# Designing a minibinder for an HD domain protein

One leucine sits at the center of this binding site, on a target helix lined with phenylalanines and lysines. The target is an HD domain-containing protein from Gammaproteobacteria, possibly just one domain of it, and the binder has 75 residues and three helices.

Target sequence: MVAQCSPAFLLNHCLRSYAFGLAMSHKVKTTIDKEVYFLGAIMHDLGLTKTYDIGGTFELDGAQAARSFCIDRNISPEKADLIHEMVAHHNSVGIAHKKDSEISLLHFAAGLDVAGFWLNDINPKTLSEVIDNFPRLDFKEGMKQLLNEQIKRKPMSYMKPFIKLGFLKKIDTTPF

Starting binder: PSEAEREIDEAVDEVMEFFSLLEGIPLEELINFAETYLEEVEEELEEVEDDSEEAIYARFWIRVLRRVIKILKAQ

Predicted complex (target, then binder):
Amino acid sequence: MVAQCSPAFLLNHCLRSYAFGLAMSHKVKTTIDKEVYFLGAIMHDLGLTKTYDIGGTFELDGAQAARSFCIDRNISPEKADLIHEMVAHHNSVGIAHKKDSEISLLHFAAGLDVAGFWLNDINPKTLSEVIDNFPRLDFKEGMKQLLNEQIKRKPMSYMKPFIKLGFLKKIDTTPF
Amino acid sequence: PSEAEREIDEAVDEVMEFFSLLEGIPLEELINFAETYLEEVEEELEEVEDDSEEAIYARFWIRVLRRVIKILKAQ
């Protein structure tokens, strides 16, 4: 599913978000459910793919796709709802860190991978190993292109203000 | 405070939290991002219907951005 509709740099980003979340687990107060976290991490950017872009904000488009996949696979409604919230809030700066541990951990891990946020909260050797296992490829240019295309077609999207307020600069200056 | 004022306060807080994550970017550059985006939103507002969803969105962000700029320049 994800591998079939995602460019390689985007799939690898989702895999790094899983690995970084495990490495950053000290930032959250409770033990996470690894099945929930894996599913949320691997699916969190489905809304950036043509297959699952239904014209909403990509966070919500992806959340809907992820929940539907979980329900179709007989994952409990409670887990499916949590995965929905993980994907919906993964970019919710100032909010996600106050939510369930799985939600906040994906926010931290994805933010680290995309823009180098919270870089001091991960061991540098671990950072290098994760990148070696799941190379970034053309991530910086590929992600910037996807984000710019989203706000061009969806001028009221959630991420548009942040993209305009320096997010792309931060992606470029991330030291990995 | 009204619901609209609460929503603006929350958005200002979100932008300021976001800026705190932009470590290494100088304050002057953050102000430039905010001023540039404010100009863009003001131009977009002129091109849409007064009662459209786009106009409501633009007016909201104009108010948010003006407050963000004021806060940044007070630093």
């Amino acid at each position: 599913m994800v591998a079939q509709c995602s460019p390689a740099f985007l799939l690898n980003h989702c895999l790094r978000s899983y690995a970084f979340g495990l490495a950053m687990s000290h930032k959250v107060k409770t033990t996470i459910d690894k099945e929930v976290y894996f599913l949320g991490a691997i699916m969190h950017d489905l809304g950036l793919t043509k297959t699952y872009d239904i014209g909403g904000t990509f966070e919500l488009d992806g959340a809907q796709a992820a929940r539907s996949f979980c329900i179709d696979r007989n994952i409990s409604p409670e887990k499916a709802d949590l995965i929905h919230e993980m994907v919906a809030h993964h970019n919710s700066v100032g909010i996600a860190h106050k939510k369930d541990s799985e939600i906040s951990l994906l926010h931290f891990a994805a933010g680290l991978d995309v823009a180098g946020f919270w870089l001091n909260d991960i061991n540098p050797k671990t950072l290098s190993e994760v990148i070696d296992n799941f190379p970034r490829l053309d991530f910086k240019e590929g992600m910037k292109q996807l984000l710019n295309e989203q706000i061009k077609r969806k001028p009221m999207s959630y991420m548009k203000p942040f993209i305009k307020l320096g997010f792309l600069k931060k992606i470029d200056t991330t030291p990995f | 405070p009204s619901e609209a004022e609460r929503e603006i306060d929350e958005a200002v807080d979100e932008v300021m939290e976001f800026f705190s994550l932009l470590e290494g970017i100088p304050l002057e550059e953050l102000i430039n991002f905010a001023e540039t985006y404010l100009e863009e939103v003001e131009e977009e507002l002129e091109e849409v219907e007064d009662d459209s969803e786009e106009a409501i969105y633009a007016r909201f962000w104009i108010r948010v951005l003006r407050r963000v700029i004021k806060i940044l320049k007070a630093q």

All structures and binding effects here come from computation, and none has been measured.

The central leucine is the target's Leu165. Each round mutates the parent sequence, meaning the best binder so far, and is compared with it. Residues numbered up to 75 belong to the binder, and all higher numbers to the target.

## Around the central leucine

Round 1. Tyr37, in helix 2, rests against Pro161, Lys164 and Leu165. What follows from Tyr37 to Phe?

Result: The modelled interface deteriorates sharply, and the binder cannot be placed reliably. Only a hydroxyl is removed, so it may matter at this partly polar edge, though the contacts do not show how.

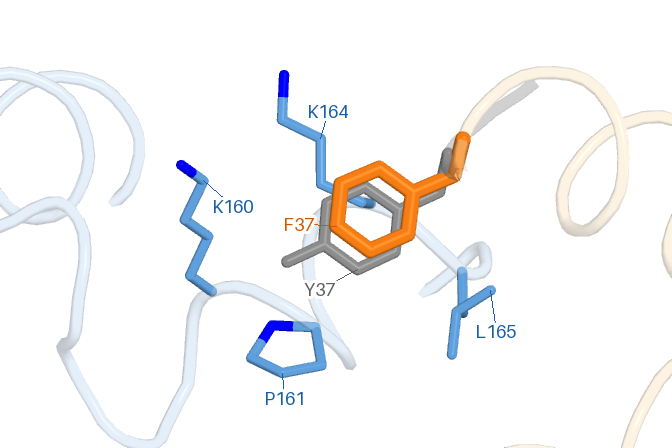
Tyr37 to Phe, overlaid on the parent's pose near Pro161, Lys164 and Leu165, with the old side chain gray, the new one orange and target residues blue. Each close-up shows one of several predicted models, with close polar atoms joined by dashes; only those that persist from model to model count as bonds in the text.

Round 2. Leu21, in helix 1, lies against Phe117 and Trp118. How does Leu21 to Phe fare?

Result: The mutation is computed to be unfavorable. Phe21 keeps both partners and Glu14 gains a hydrogen bond to Tyr158, but Glu17 leaves Val93 and Gly94. The larger ring may shift helix 1.

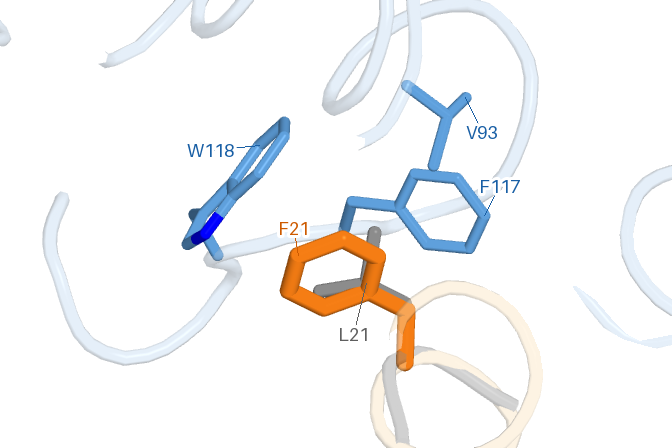
Leu21 to Phe beside Val93, Phe117 and Trp118.

Round 3. Phe18 in helix 1 contacts Phe162, Leu165 and Phe167; loop residue Glu23 grazes Lys170; Glu44 in helix 2 forms a salt bridge with Lys160; and Tyr57 in helix 3 meets Met156. What about Phe18 to Gln, Glu23 to Asp, Glu44 to Tyr and Tyr57 to Gln together?

Result: The predicted loss is large, with no dependable binding mode. A polar amide in a hydrophobic pocket and a forfeited salt bridge are both plausible causes.

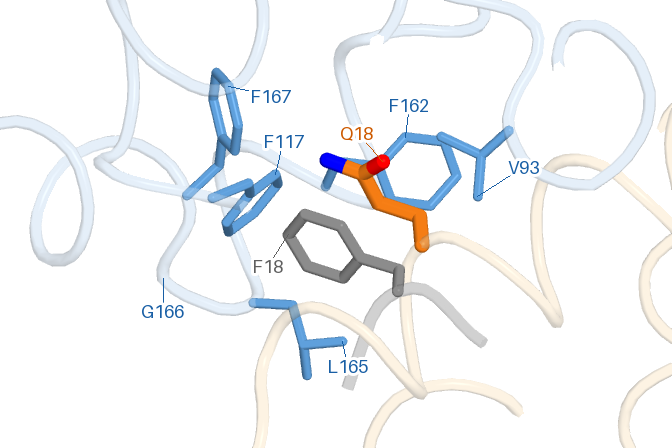
Phe18 to Gln among Phe117, Phe162, Leu165 and Phe167.

Round 4. Phe18 again starts against Phe162, Leu165 and Phe167. What does Phe18 to Leu do alone?

Result: It is predicted to be strongly deleterious. Leu18 keeps only Phe162, suggesting that hydrophobicity is not enough and that the pocket needs the ring's reach.

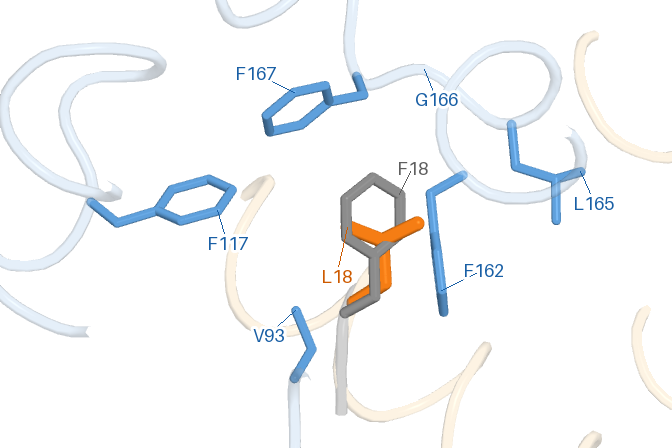
Phe18 to Leu among Phe162, Leu165 and Phe167.

Round 5. Loop residue Leu22 nestles against Phe117, Gly166 and Lys170, Glu44 pairs with Lys160, and Glu53 and Tyr57 in helix 3 touch Met156. What comes of Leu22 to Arg, Glu44 to Asp, Glu53 to Trp and Tyr57 to Trp?

Result: The modelled interface deteriorates severely, leaving the binder's position uncertain. Arginine may be repelled by Lys170, or two tryptophans may crowd Met156, but the causes cannot be separated.

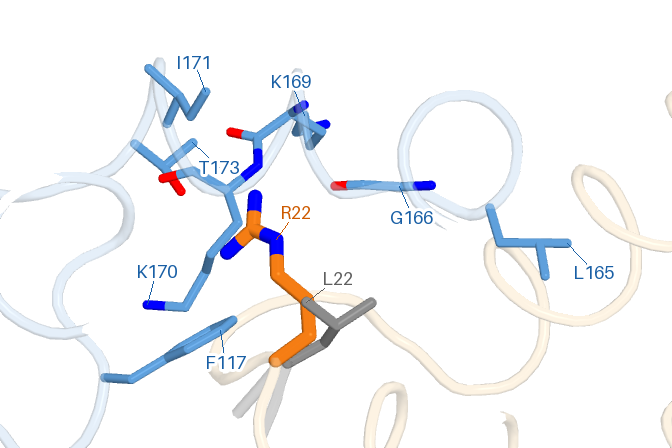
Leu22 to Arg, overlaid on the parent's pose near Phe117, Gly166 and Lys170.

## The methionine loop and the aromatic patch

Round 6. Glu53 leans on Met156. What is the effect of reversing its charge with Glu53 to Lys?

Result: The modelled interface improves, and this becomes the parent sequence. Lys53 still meets Met156, while Phe18 adds Phe117 and Glu40 settles against Lys164. The benefit may be indirect, perhaps from easing repulsion within the acidic binder.

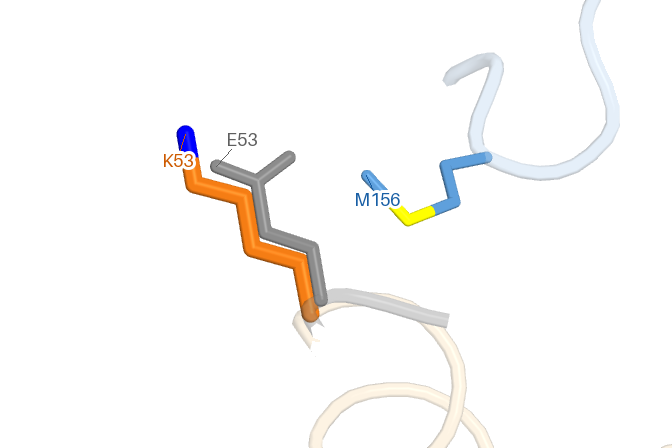
Glu53 to Lys beside Met156.

Round 7. Phe18 now touches Phe117, Phe162, Leu165 and Phe167. Glu23 skims Lys170, Glu44 pairs with Lys160, and Tyr57 meets Met156. How do Phe18 to Trp, Glu23 to Trp, Glu44 to Asp and Tyr57 to Met fare?

Result: The set is computed to be unfavorable, despite new contacts. Trp18 reaches Val93 and trades packing on Leu165 for a hydrogen bond to its backbone. Trp23 bonds to the Gly116 backbone and lies against Leu119, Lys170 and Pro175, while Met57 keeps Met156. The shorter Asp44 loses the salt bridge, which may help outweigh these additions.

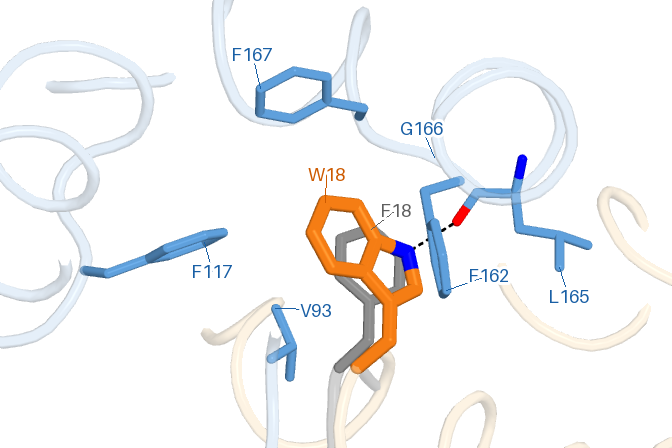
Phe18 to Trp among Val93, Phe117, Phe162, Leu165 and Phe167.

Round 8. Lys53 touches Met156, whereas Asn32 in helix 2 and Ala55 and Ala58 in helix 3 have no lasting target contact. What happens with Asn32 to Glu, Lys53 to Glu, Ala55 to Gly and Ala58 to Ser?

Result: A predicted loss follows. Glu53 retains Met156, but Glu17 slips off Val93. Undoing round 6 probably contributes, and glycine and serine also support helices less well than alanine.

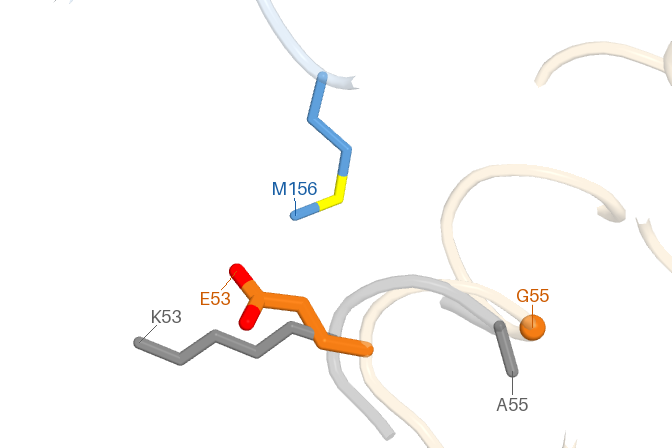
Lys53 to Glu and Ala55 to Gly, shown with Met156.

Round 9. Leu21 rests on Phe117 and Trp118. How does the site respond to Leu21 to Arg?

Result: The mutation is predicted to be deleterious. Arg21 keeps both rings and hydrogen-bonds to His107, but the packing of Phe18 on Phe117 and of Glu40 on Lys164 disappears. As in round 2, a larger residue here seems to disturb the fit elsewhere.

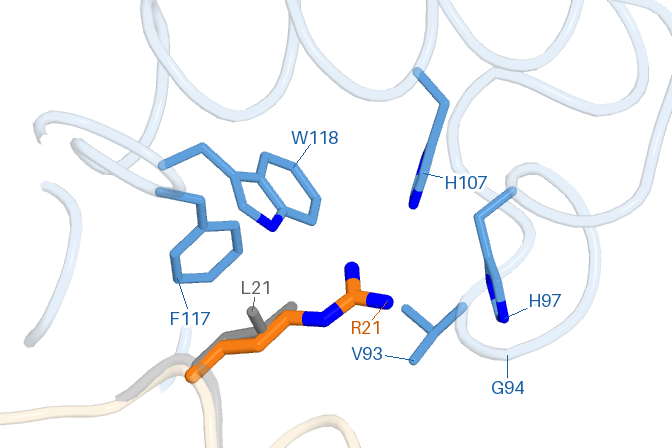
Leu21 to Arg near His107, Phe117 and Trp118.

Round 10. Glu14 in helix 1 brushes Val93, Ile95, Tyr158 and Phe162, and Glu40 in helix 2 forms a salt bridge with Lys164. Lys53 rests on Met156, which Glu54 only grazes. What do Glu14 to Asp, Glu40 to Gln, Lys53 to Arg and Glu54 to Asp produce?

Result: The modelled interface deteriorates. Gln40 offers Lys164 only a hydrogen bond, Arg53 keeps Met156, and both aspartates remain marginal. The missing charge pair is a likely contributor.

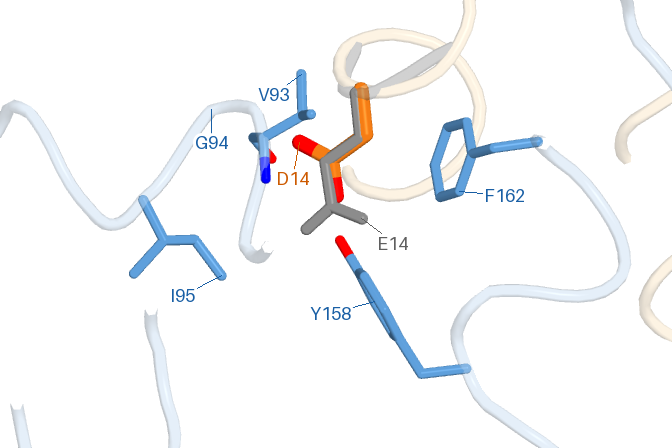
Glu14 to Asp near Val93, Tyr158 and Phe162.

Round 11. Glu17 in helix 1 lies on Val93 and Gly94, and Leu22 on Phe117, Gly166 and Lys170. Glu54 and Tyr57 border Met156. What about Glu17 to Met, Leu22 to Glu, Glu54 to Asn and Tyr57 to Met?

Result: The combination is computed to be highly unfavorable. Met17 adds His97 and the Met156 contacts change little, but Glu22 only brushes its neighbors. A carboxylate probably suits this hydrophobic niche poorly, even with Lys170 nearby.

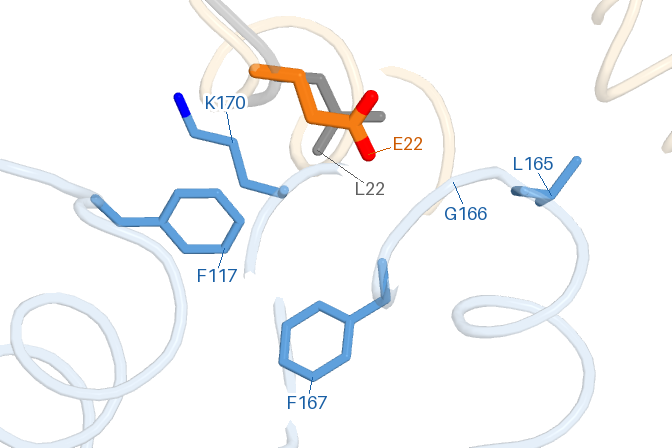
Leu22 to Glu near Phe117, Gly166 and Lys170.

Round 12. Glu14 sits loosely by Val93, Ile95, Tyr158 and Phe162. Ala34 in helix 2 skims Leu165, Glu54 skims Met156, and Ala58 has no stable partner. How do Glu14 to Met, Ala34 to Ser, Glu54 to Leu and Ala58 to Tyr fare?

Result: There is a predicted gain, and all four enter the parent sequence. Met14 packs against Tyr158 and Phe162, and Leu54 against Pro155 and Met156. Ser34 stays marginal, and Tyr58 lightly touches Pro155 and Lys160. Replacing loose carboxylates with nonpolar chains beside hydrophobic surface probably helps, though no mutation is isolated.

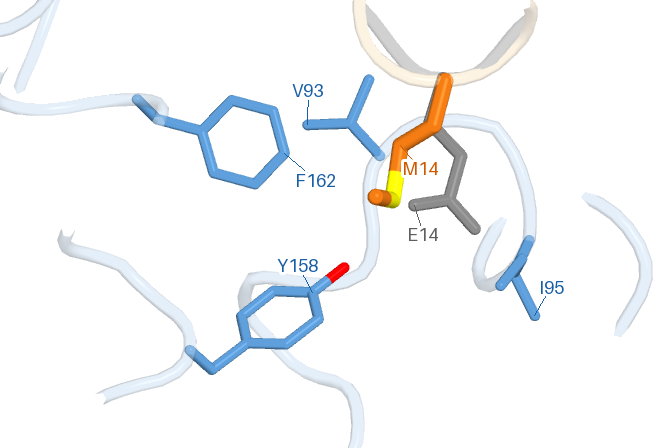
Glu14 to Met near Val93, Tyr158 and Phe162.

## The lysine edge and the periphery

Round 13. Leu22 contacts Phe117, Gly166 and Lys170, and Glu29 in helix 2 forms a salt bridge with Lys169. Ser34 grazes Leu165, and Leu54 covers Pro155 and Met156. What follows from Leu22 to Tyr, Glu29 to Asp, Ser34 to Lys and Leu54 to Met?

Result: The set is predicted to be severely deleterious, and no trustworthy arrangement emerges. Tyr22 or Lys34 might not fit, and Asp29 might fall short of Lys169.

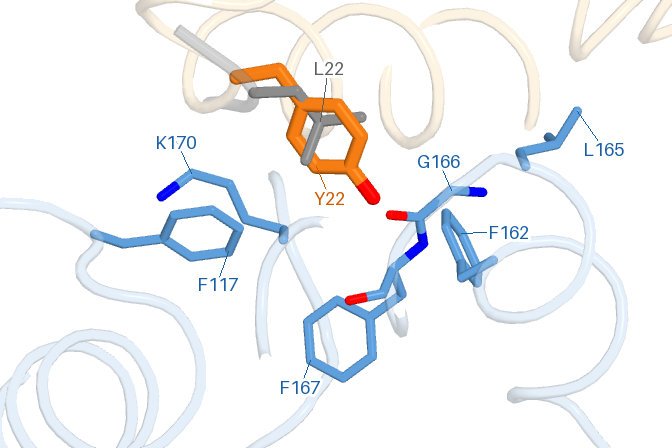
Leu22 to Tyr near Phe117, Gly166 and Lys170.

Round 14. Trp61, in helix 3, rests on Pro161. What does Trp61 to Met do?

Result: It is predicted to be neutral, so the parent stands. Met61 keeps the contact, suggesting that a flexible nonpolar chain can cover the proline.

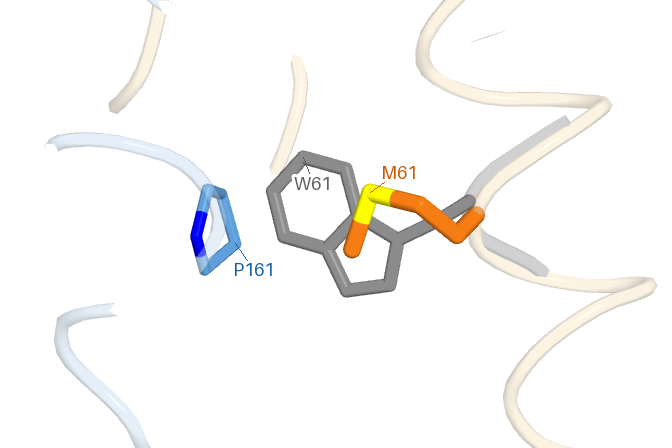
Trp61 to Met beside Pro161.

Round 15. Phe33, in helix 2, lies across Leu165, Gly166 and Lys169. How does Phe33 to Tyr compare?

Result: The modelled interface scarcely changes, and Phe33 stays. Tyr33 loses Lys169 but keeps Leu165 and Gly166, which may be the more important partners.

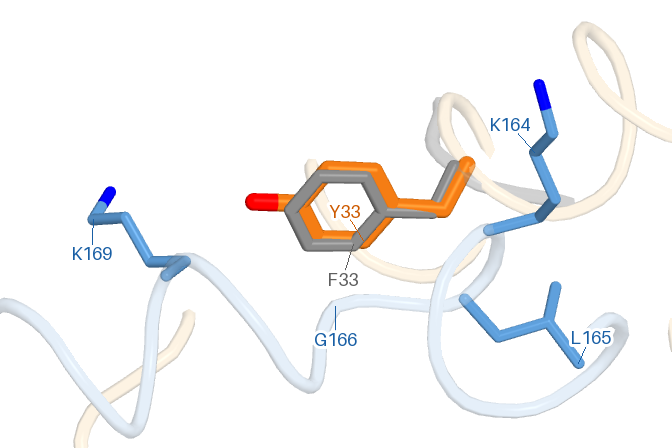
Phe33 to Tyr beside Leu165, Gly166 and Lys169.

Round 16. Asp13, in helix 1, makes no persistent target contact. What is the effect of Asp13 to Ala?

Result: The computed effect is neutral, and the mutation is not kept. Ala13 likewise touches nothing on the target, which probably explains the indifference.

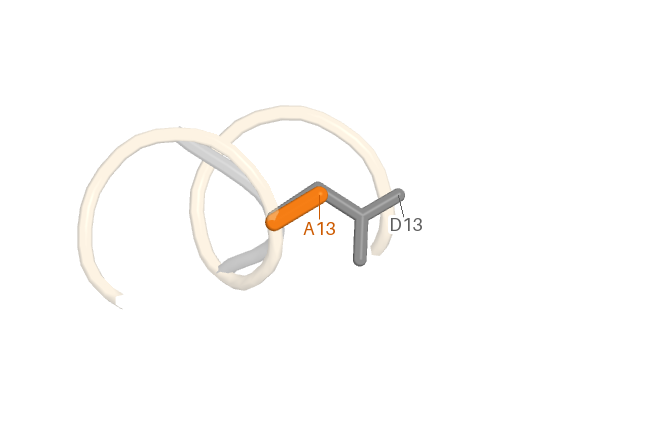
Asp13 to Ala, with no target residue near enough to draw.

Round 17. Ala11, in helix 1, also lacks a target partner. What about Ala11 to Gly?

Result: Neither gain nor loss is predicted, and the parent is retained. Gly11 makes no contact, and the helix apparently tolerates the added flexibility.

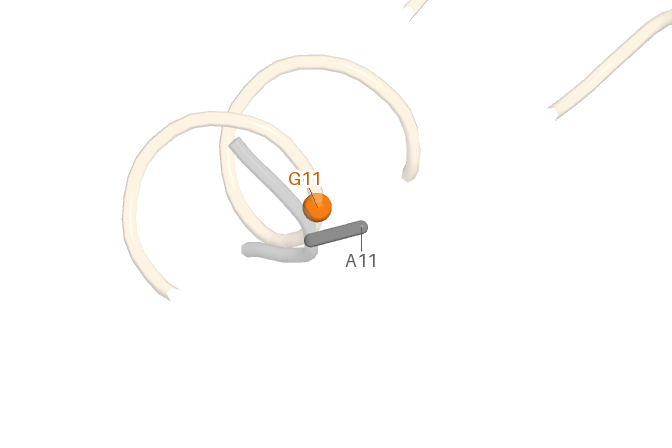
Ala11 to Gly, with no target residue close enough to show.

## What the target wants

The best design comes from round 12 and carries Glu14 to Met, Ala34 to Ser, Glu53 to Lys, Glu54 to Leu and Ala58 to Tyr. Its interface is confidently modelled and predicted to be far better than the starting one.

Best binder: PSEAEREIDEAVDMVMEFFSLLEGIPLEELINFSETYLEEVEEELEEVEDDSKLAIYYRFWIRVLRRVIKILKAQ

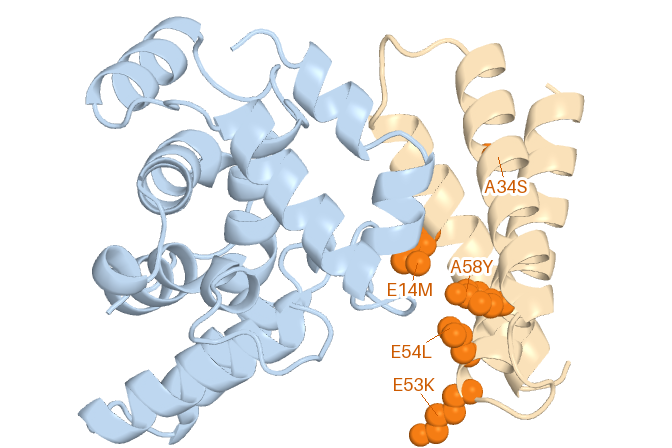
The whole final complex, with the target pale blue, the binder pale orange and side chains that differ from the start as orange spheres.

The predictions favor a hydrophobic enclosure for the target's Leu165, built from the binder's Val15, Phe18, Phe19, Phe33, Tyr37 and Leu65. Single mutations support phenylalanine over leucine at 18, tyrosine over phenylalanine at 37, leucine over phenylalanine or arginine at 21, and lysine over glutamate at 53.

Grouped mutations give weaker support for leucine at 22, nonpolar side chains at 14 and 54, and glutamates at 29, 40 and 44 facing Lys169, Lys164 and Lys160. Position 33 accepts tyrosine, 61 accepts methionine, and 11 and 13 tolerate smaller residues.

The predictions argue against shrinking Phe18, putting charged or bulky residues at 21 or 22, and shortening or neutralizing the glutamates that reach the lysines. Extra contacts alone are a poor guide, since several variants gain them and still have a weaker modelled interface.